# Antibody mutations against a helix-turn-helix transcriptional regulator

The target is a helix-turn-helix transcriptional regulator: MVFDLMELKLQRVKNGYTQKDMGKLLEISPSTYNKKENGETKISIEEFANIIDIFGLKDANIFFKQSVDKKQQKKGEI

The starting antibody Fv, numbered sequentially along each chain: VH: EVQLQQSGPELVKPGASVKMSCKASGYDFSLYIIHWNKQSHGKSLEWIGYIMAINGNTGYNHKFKGKATLTVDKSSSTAYMDVRTLTSEDSAVYYCGRQGFSALDYWGQGTTLTVSS VL: DVLMTQTPLSLPVSLGDQASISCRSSQTLFLLEGVNLLEWYLQKPGQSPKLLIYKASKRFSGVPDRFSGSGSGTDFTLKISRVEAEDLGVYYCFQSYAYPLTFGGGTKLEIK

The predicted pose of the binder on its target:
Amino acid sequence: MVFDLMELKLQRVKNGYTQKDMGKLLEISPSTYNKKENGETKISIEEFANIIDIFGLKDANIFFKQSVDKKQQKKGEI
Amino acid sequence: EVQLQQSGPELVKPGASVKMSCKASGYDFSLYIIHWNKQSHGKSLEWIGYIMAINGNTGYNHKFKGKATLTVDKSSSTAYMDVRTLTSEDSAVYYCGRQGFSALDYWGQGTTLTVSS
Amino acid sequence: DVLMTQTPLSLPVSLGDQASISCRSSQTLFLLEGVNLLEWYLQKPGQSPKLLIYKASKRFSGVPDRFSGSGSGTDFTLKISRVEAEDLGVYYCFQSYAYPLTFGGGTKLEIK
């Protein structure tokens, strides 16, 4: 499975959070968050759990692609 | 210092509605999710629902859908819960809690609701 | 709904004893690699609940290290290595894995 950084950005924007807001919630600088969202640095499993929580989500699957396209596959199966 | 200050005790008649408040201070209210929980006397806690302060989006326990309504006022840093069509089964202490890192890290002091028949 | 079952219902102890509280869930709380969405709260008499442990094993800020959480999947344990008078009250486990969020029935820690 591959983490879908585009879905992360879409969820952030959809909910109305800025990258600065995300940094505040995750206790990291806005610059550090930006690098994670752009794929320049890794998102840890614990950070991922916290991110799901920020958006009030309990379905982690929207953030993961399988070897093909999990986002596209999930959309087709809903 | 993070604080959630809840409104005072309520004594109401069956069939009425009540709106209780949860005023936040010491943090950026708009960034955090607020949860509401019910504790009947001598019993465990029941989760009622959440509200995202940033956009007003809610999620409800099916047991409380149509019974409780959650709202926020960002300008006053206050979350509200309206409980309608009250019965004696609604008598309980109601808590608000802030969600941090998957858990309710700060809780209000509780609002006692007594529905007298 | 995820059913959370705590045992024992009541746990009488002497001060200085070790205490152990069990919580079982009706479905897995395992999110991903090493992350389980289970919390422990303590409610002292007349007070609101306070967070002790999150993600099954992480102590919240200010929680003494005599409290430890363990477990994965469906079986979880809270241990208190040396019970102090301030530890008395009702302990609740809570799952944050699936809506609706649910609490265990509570375990009352009390003096023999």
């Amino acid at each position: 499975m591959v983490f879908d950084l585009m879905e992360l950005k879409l969820q952030r924007v959809k909910n109305g959070y800025t990258q600065k807001d995300m940094g505040k919630l995750l206790e990291i600088s806005p610059s550090t968050y930006n690098k994670k969202e752009n794929g320049e640095t890794k998102i840890s499993i614990e950070e991922f759990a916290n991110i799901i929580d920020i958006f009030g989500l309990k379905d982690a699957n929207i953030f993961f692609k399988q070897s093909v396209d999990k986002k596209q596959q999930k959309k087709g199966e809903i | 210092e993070v604080q959630l200050q809840q409104s005072g005790p309520e004594l109401v008649k069956p069939g009425a509605s009540v709106k209780m408040s949860c005023k936040a201070s010491g943090y950026d209210f708009s960034l955090y999710i607020i949860h509401w929980n019910k504790q009947s006397h001598g019993k465990s806690l029941e989760w009622i629902g959440y509200i995202m302060a940033i956009n007003g989006n809610t999620g409800y326990n099916h047991k409380f859908k149509g019974k409780a309504t959650l709202t926020v006022d960002k300008s006053s840093s206050t979350a509200y819960m309206d409980v309608r069509t009250l019965t004696s089964e609604d008598s309980a202490v109601y808590y608000c809690g802030r969600q941090g890192f998957s858990a309710l890290d700060y809780w209000g002091q509780g609002t006692t609701l007594t529905v007298s028949s | 709904d995820v059913l959370m079952t705590q045992t024992p219902l009541s746990l009488p102890v002497s001060l200085g004893d070790q205490a152990s509280i069990s919580c079982r869930s009706s479905q897995t709380l395992f999110l991903l690699e090493g992350v389980n969405l289970l919390e422990w709260y303590l409610q002292k008499p007349g007070q609101s609940p306070k967070l002790l442990i999150y993600k099954a094993s992480k102590r919240f800020s200010g929680v003494p290290d005599r409290f430890s959480g363990s477990g994965s999947g469906t079986d979880f344990t809270l241990k208190i290595s040396r019970v102090e008078a301030e530890d008395l009250g009702v302990y609740y486990c809570f799952q944050s894995y699936a809506y609706p969020l649910t609490f265990g029935g509570g375990t009352k820690l009390e003096i023999k």

All structures and outcomes here come from computation, and none has been measured.

## Heavy-chain I54Y

Q: Is heavy-chain I54Y predicted to strengthen or weaken binding to the target?

A: It is predicted to weaken it greatly. Heavy-chain I54, in CDR-H2, rests against Y17 in a target loop. With tyrosine, the antibody has no reliable placement on the target, perhaps because the ring is too bulky. The starting sequence remains the working design.

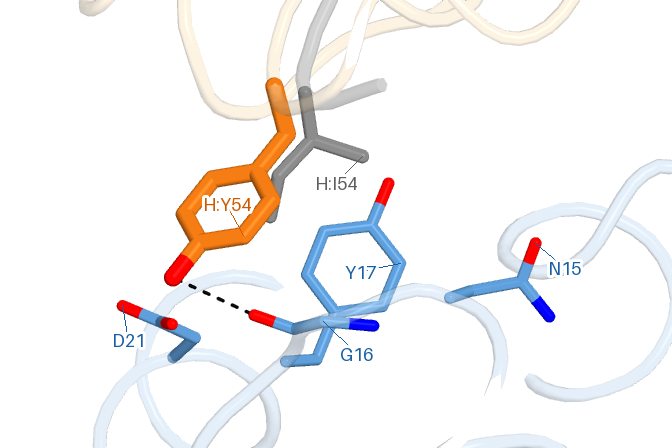
Heavy-chain I54Y, with the old side chain gray, the new one orange, and target N15, G16, Y17 and D21 blue. Dashes in these pictures mark polar contacts in a single prediction; the text goes by what most predictions agree on, which may be fewer bonds.

## Heavy-chain F101W

Q: Quick check on heavy-chain F101W: predicted gain, loss, or wash?

A: A large loss. Heavy-chain F101, in CDR-H3, lies against target E27 and N50. Tryptophan is also aromatic, but it leaves the docking uncertain, suggesting that its larger ring system does not fit there.

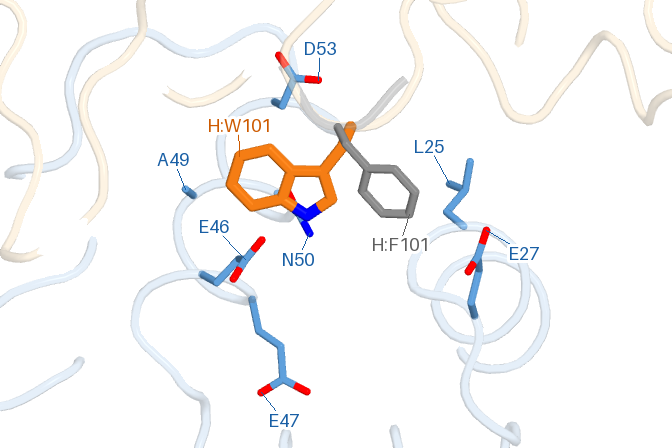
Heavy-chain F101W, overlaid on the earlier pose, with target E27, N50 and D53.

## Heavy-chain I54L

Q: Rate the predicted effect of heavy-chain I54L: helps, hurts, or neutral?

A: It hurts. Leucine keeps the contact with target Y17 and also reaches G16, so the contacts do not explain the decline. Since tyrosine fares poorly too, the position may prefer isoleucine's compact shape, branched close to the backbone.

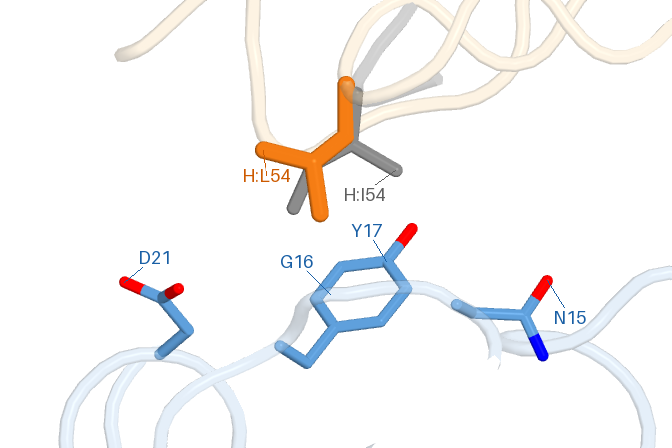
Heavy-chain I54L with target N15, G16 and Y17.

## Heavy-chain L31P

Q: How is heavy-chain L31P predicted to fare compared with the working design?

A: It fares far worse. Heavy-chain L31, in CDR-H1, nestles among target Y17, D21, K24 and L25, and its backbone hydrogen-bonds to Y17. The mutant yields no dependable complex. Proline has a shorter reach, constrains the backbone and lacks an amide hydrogen, so it could disturb both the packing and the bond.

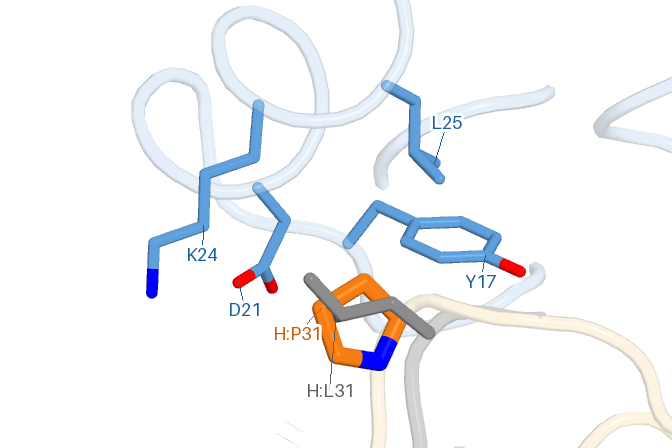
Heavy-chain L31P with target Y17, D21, K24 and L25.

## Light-chain S96D

Q: Is light-chain S96D expected to strengthen or weaken binding?

A: It is expected to weaken it sharply. Light-chain S96, in CDR-L3, hydrogen-bonds to target K58, whereas the mutant cannot be placed with confidence. An acid near lysine looks attractive, but the existing bond uses serine's backbone, and the side-chain site may not accommodate a charge.

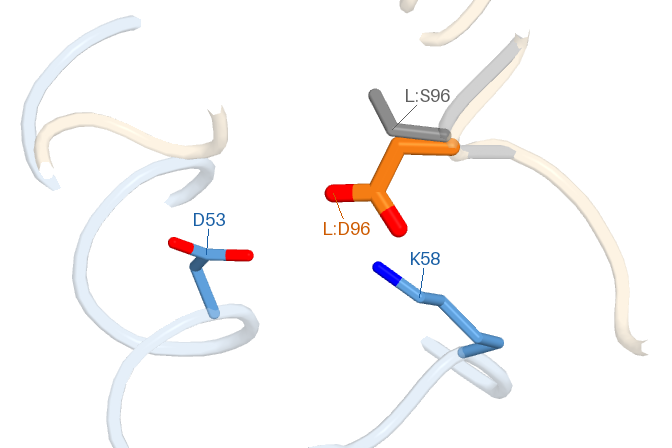
Light-chain S96D, overlaid on the earlier pose, with target D53 and K58.

## Heavy-chain Y50D

Q: Is heavy-chain Y50D a predicted gain, loss, or wash?

A: A loss. Heavy-chain Y50, in CDR-H2, only grazes target G56, yet aspartate leaves the binding mode unresolved. So faint a contact explains little, and the ring may instead support neighbouring antibody loops.

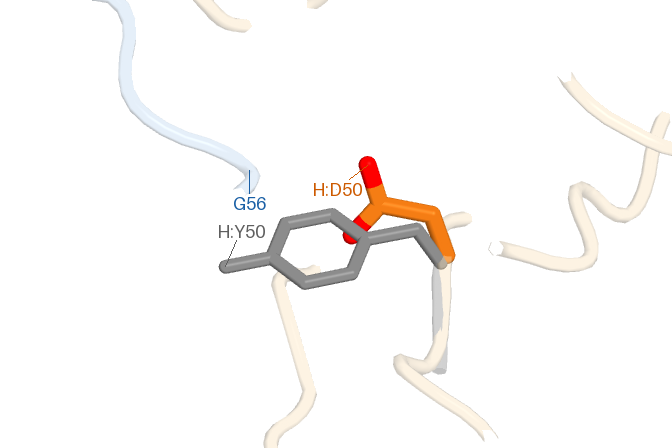
Heavy-chain Y50D, overlaid on the earlier pose, with target G56.

## Heavy-chain Y32K

Q: Rate heavy-chain Y32K for predicted binding: helps, hurts, or neutral?

A: Neutral. Lysine leans on target L25 as tyrosine does, probably through its hydrocarbon stem. Neighbouring heavy-chain L31 loses its backbone hydrogen bond to target Y17 at no clear net cost. The working design keeps tyrosine.

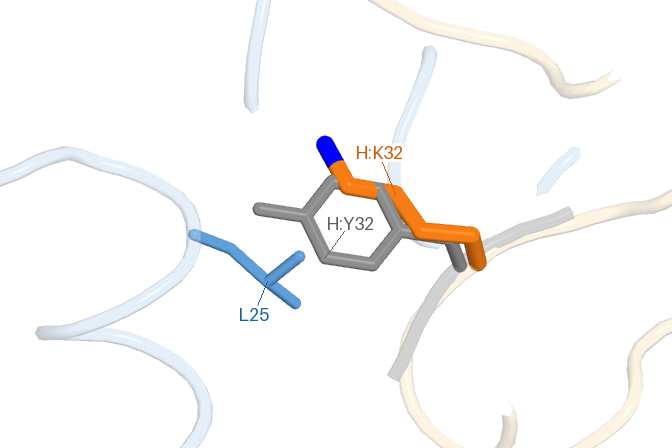
Heavy-chain Y32K with target L25.

## Heavy-chain M52Y and light-chain K55Y

Q: How is heavy-chain M52Y with light-chain K55Y expected to fare against the working design?

A: Far worse. Heavy-chain M52 fits against target N15, Y17 and F55, while light-chain K55, in CDR-L2, touches target E46 and hydrogen-bonds to N50. The double mutant has no trustworthy pose. Both mutations replace a flexible chain with a rigid ring, and one removes a positive charge near an acid, but their effects cannot be separated.

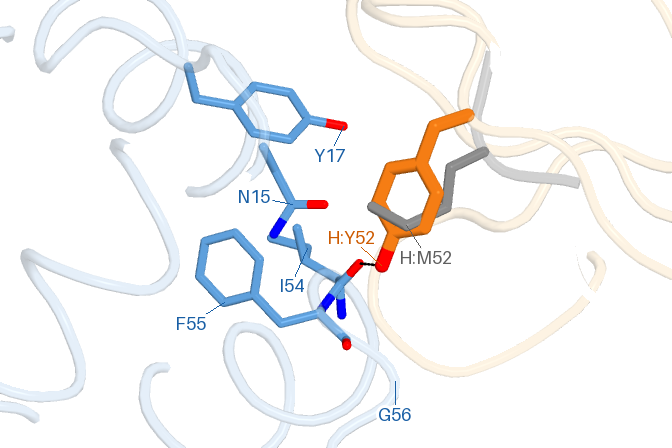
Heavy-chain M52Y with target N15, Y17 and F55.

## Light-chain Y99G

Q: Is light-chain Y99G predicted to strengthen or weaken binding?

A: It is predicted to weaken it severely. Light-chain Y99, in CDR-L3, covers target loop residues G56 and K58 and hydrogen-bonds to the G56 backbone. With glycine the docking becomes uncertain, plausibly because the side chain is gone and the antibody loop is looser.

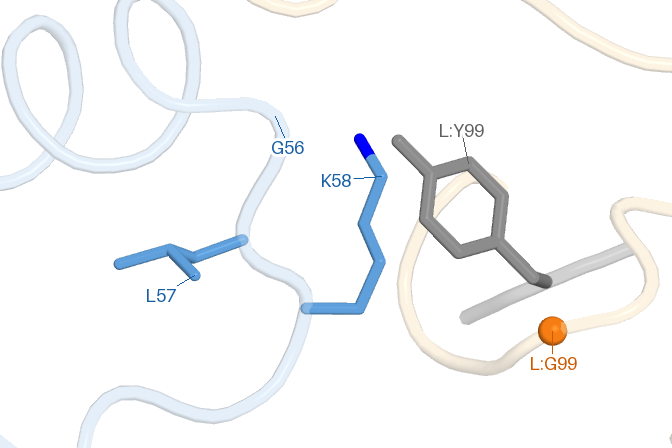
Light-chain Y99G with target G56, L57 and K58.

## Heavy-chain N55Y and light-chain L32I

Q: Quick check on heavy-chain N55Y with light-chain L32I: predicted gain, loss, or wash?

A: A large loss. Heavy-chain N55 hydrogen-bonds to both the backbone and side chain of target N15. Light-chain L32, in CDR-L1, sits on the hydrophobic patch of target I45, F48 and F64. No convincing complex emerges for the mutant. The lost amide, the shifted branch point or both could be responsible.

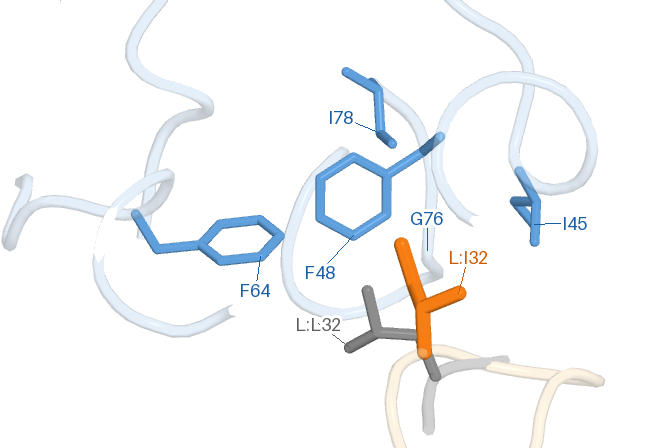
Light-chain L32I with target I45, F48 and F64.

## Heavy-chain Y50A

Q: Rate the modelled effect of heavy-chain Y50A: helps, hurts, or neutral?

A: It hurts. Tyrosine's slight touch on target G56 gives way to no lasting contact, and light-chain L31 loses its packing against target A49. This effect on the other chain, together with the aspartate result, suggests that the ring helps shape the binding surface.

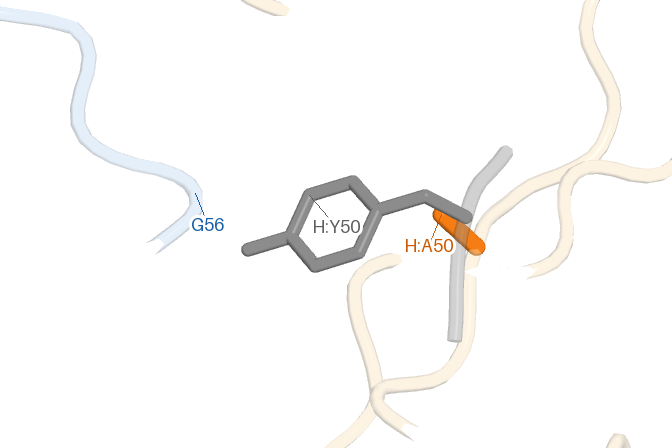
Heavy-chain Y50A with target G56.

## Light-chain Y99D

Q: How is light-chain Y99D predicted to compare with the working design?

A: It fares worse. Aspartate could in principle pair with target K58, but the mutant has no reliable pose. The decline is milder than with glycine, though both suggest that tyrosine's coverage of target G56 and K58 is hard to replace.

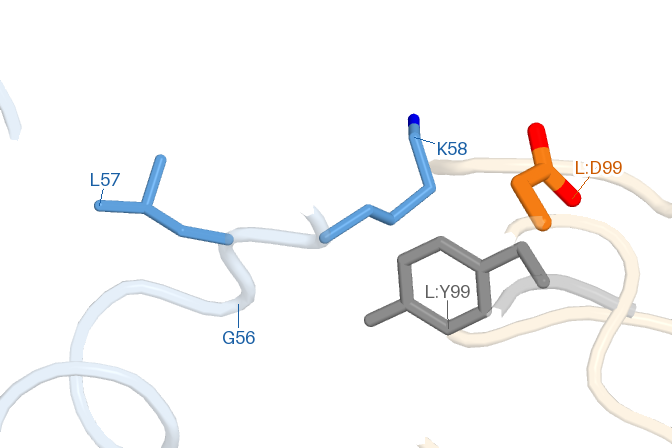
Light-chain Y99D with target G56, L57 and K58.

## Heavy-chain F101L and light-chain Y99I

Q: Are heavy-chain F101L and light-chain Y99I together predicted to strengthen or weaken binding?

A: They are predicted to weaken it. The leucine keeps target N50 but loses E27. The isoleucine keeps target K58 but loses both packing and hydrogen bonding at G56, and light-chain S96 loses its bond to target K58. Aliphatic side chains seem to lack the rings' reach, although neither mutation can be blamed alone.

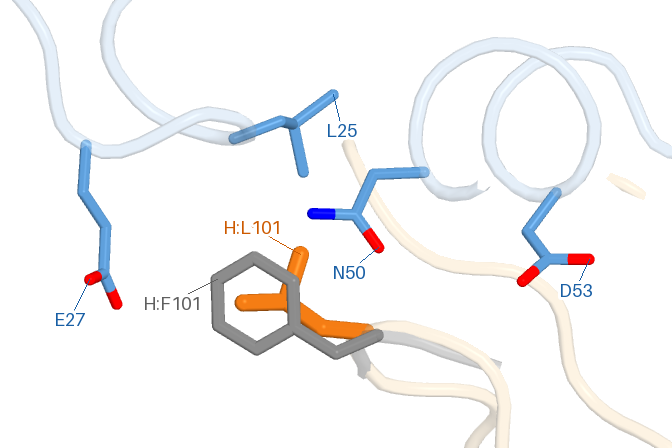
Heavy-chain F101L with target L25, E27, N50 and D53.

## Heavy-chain Q99N

Q: Is heavy-chain Q99N a predicted gain, loss, or wash?

A: A gain. Heavy-chain Q99, in CDR-H3, presses against D53 on a target helix and hydrogen-bonds to its backbone and side chain. Asparagine keeps only the side-chain bond, so the contacts alone do not explain the improvement. The shorter amide may fit with less strain. Q99N enters the working design.

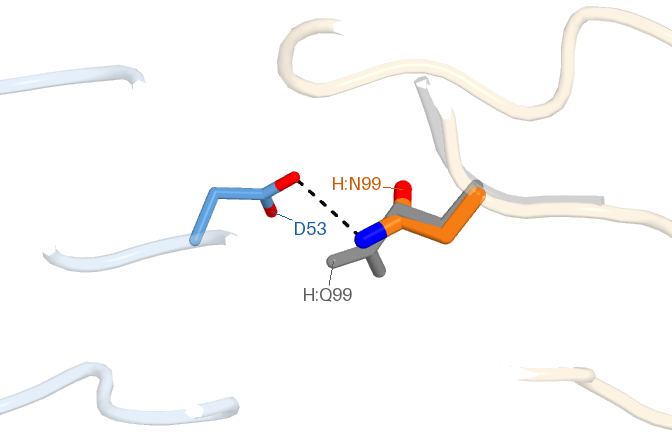
Heavy-chain Q99N with target D53.

## Light-chain E33P

Q: Rate light-chain E33P for predicted binding: helps, hurts, or neutral?

A: It helps. Glutamate in CDR-L1 only brushes target I45, whereas proline packs against it. A nonpolar ring probably suits this hydrophobic stretch of helix and may steady the antibody loop.

Light-chain L32 and V35 gain contact with target A49, and the heavy-chain F101 backbone gains a hydrogen bond to target D53. Meanwhile, light-chain L31 and Y99 lose their packing on target I52 and G56, respectively. E33P is carried forward.

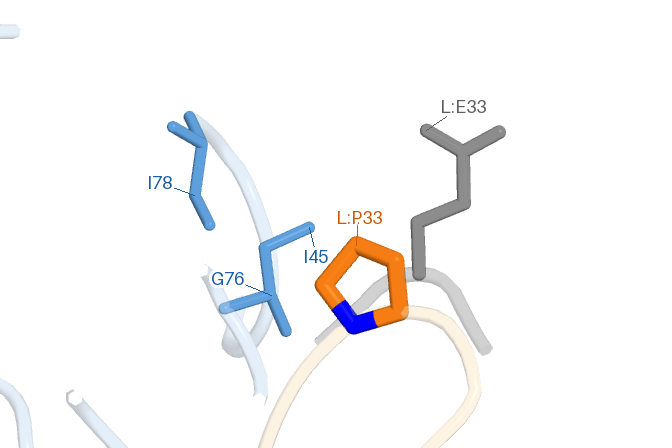
Light-chain E33P with target I45, G76 and I78.

## Light-chain F30P and L31M

Q: How are light-chain F30P and L31M together predicted to fare against the working design?

A: They fare worse. Neither residue at position 30 holds a steady target contact, while methionine keeps target A49 and adds I52. However, heavy-chain F101 loses its backbone bond to target D53 and its packing on target I54. The pair may shift how the antibody sits, but each mutation's share is unknown.

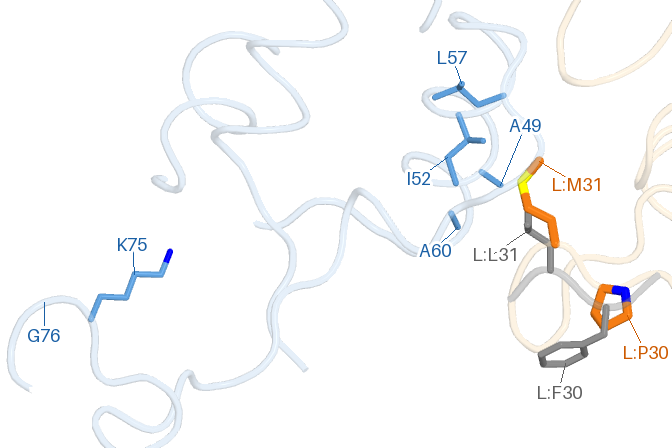
Light-chain F30P and L31M with target A49, I52 and L57.

## Heavy-chain G100H and light-chain V35I

Q: Is heavy-chain G100H with light-chain V35I expected to strengthen or weaken binding?

A: It is expected to strengthen it. Glycine in CDR-H3 scarcely meets target D53, whereas histidine hydrogen-bonds to the backbone of target L25. In CDR-L1, the longer isoleucine keeps valine's contact with target A49 and adds E46.

Heavy-chain F101 trades target L25 and I54 for E27, and light-chain Y99 regains its packing on target G56. The new bond, the wider packing or both may account for the gain. Both mutations join the working design.

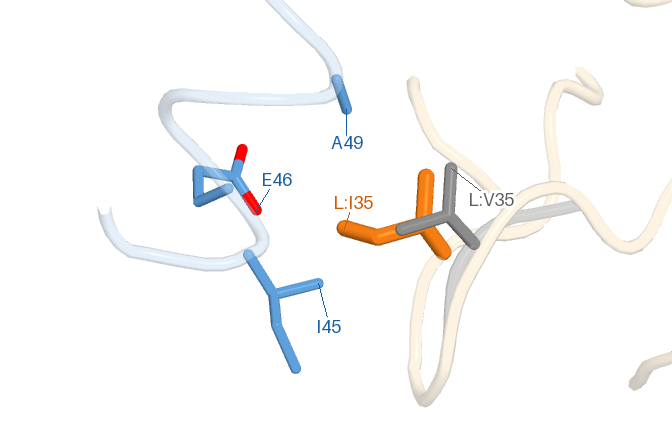
Light-chain V35I with target I45, E46 and A49.

## Heavy-chain L31E

Q: Quick check on heavy-chain L31E: predicted gain, loss, or wash?

A: A large loss. Leucine lies among target Y17, D21, K24 and L25, and with glutamate the antibody has no dependable placement. Any attraction to target K24 is probably outweighed by repulsion from D21 and poorer hydrophobic packing. Leucine stays.

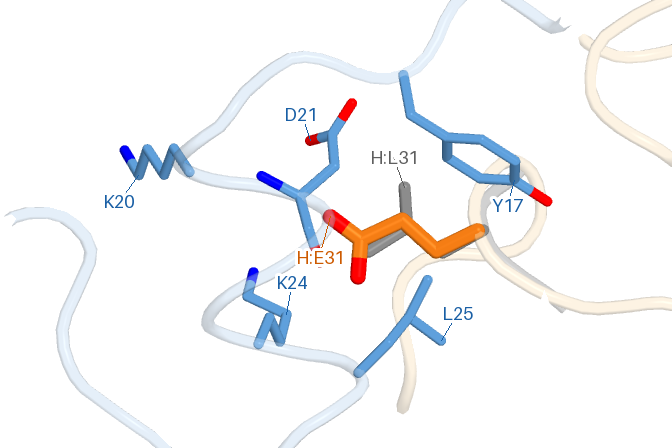
Heavy-chain L31E, overlaid on the earlier pose, with target Y17, D21, K24 and L25.

## What the predictions favor

The best design carries heavy-chain Q99N and G100H with light-chain E33P and V35I. Its modelled interface is confident, and it is predicted to bind far better than the start.

Final sequence: VH: EVQLQQSGPELVKPGASVKMSCKASGYDFSLYIIHWNKQSHGKSLEWIGYIMAINGNTGYNHKFKGKATLTVDKSSSTAYMDVRTLTSEDSAVYYCGRNHFSALDYWGQGTTLTVSS VL: DVLMTQTPLSLPVSLGDQASISCRSSQTLFLLPGINLLEWYLQKPGQSPKLLIYKASKRFSGVPDRFSGSGSGTDFTLKISRVEAEDLGVYYCFQSYAYPLTFGGGTKLEIK

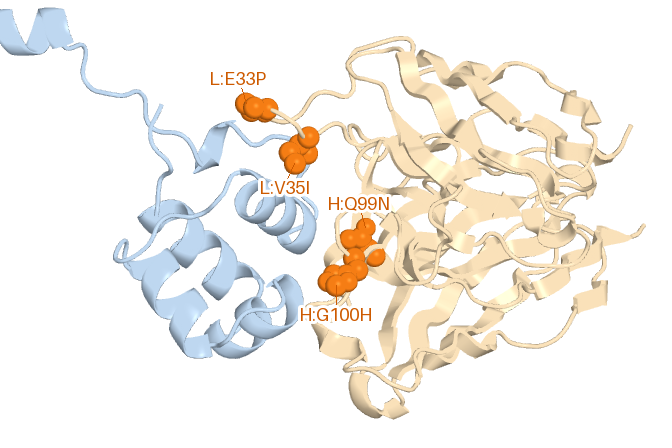
The final complex, with the target pale blue, the antibody pale orange, and side chains that differ from the start as orange spheres.

Around target Y17, the predictions favor nonpolar side chains of particular shapes: heavy-chain L31 and I54, and probably M52. Heavy-chain N55 supplies an amide for target N15, while heavy-chain position 32 accepts tyrosine or lysine against target L25.

Along the target helix from I45 to D53, they favor nonpolar packing near I45 and A49, provided by light-chain L31, L32, P33 and I35. Polar partners flank this patch: light-chain K55 and K58 form salt bridges with target E46, and the short amide of heavy-chain N99 and the backbone of S102 bond to target D53. Heavy-chain H100 reaches the target L25 backbone, though it and light-chain I35 are supported only as a pair.

The predictions also favor keeping the rings of heavy-chain F101 against target E27 and N50, light-chain Y99 against target G56 and K58, and heavy-chain Y50 despite its faint contact. They disfavor larger rings at heavy-chain 54 and 101, proline at heavy-chain 31, and acids at heavy-chain 31 or light-chain 96 and 99, even with a target lysine close by.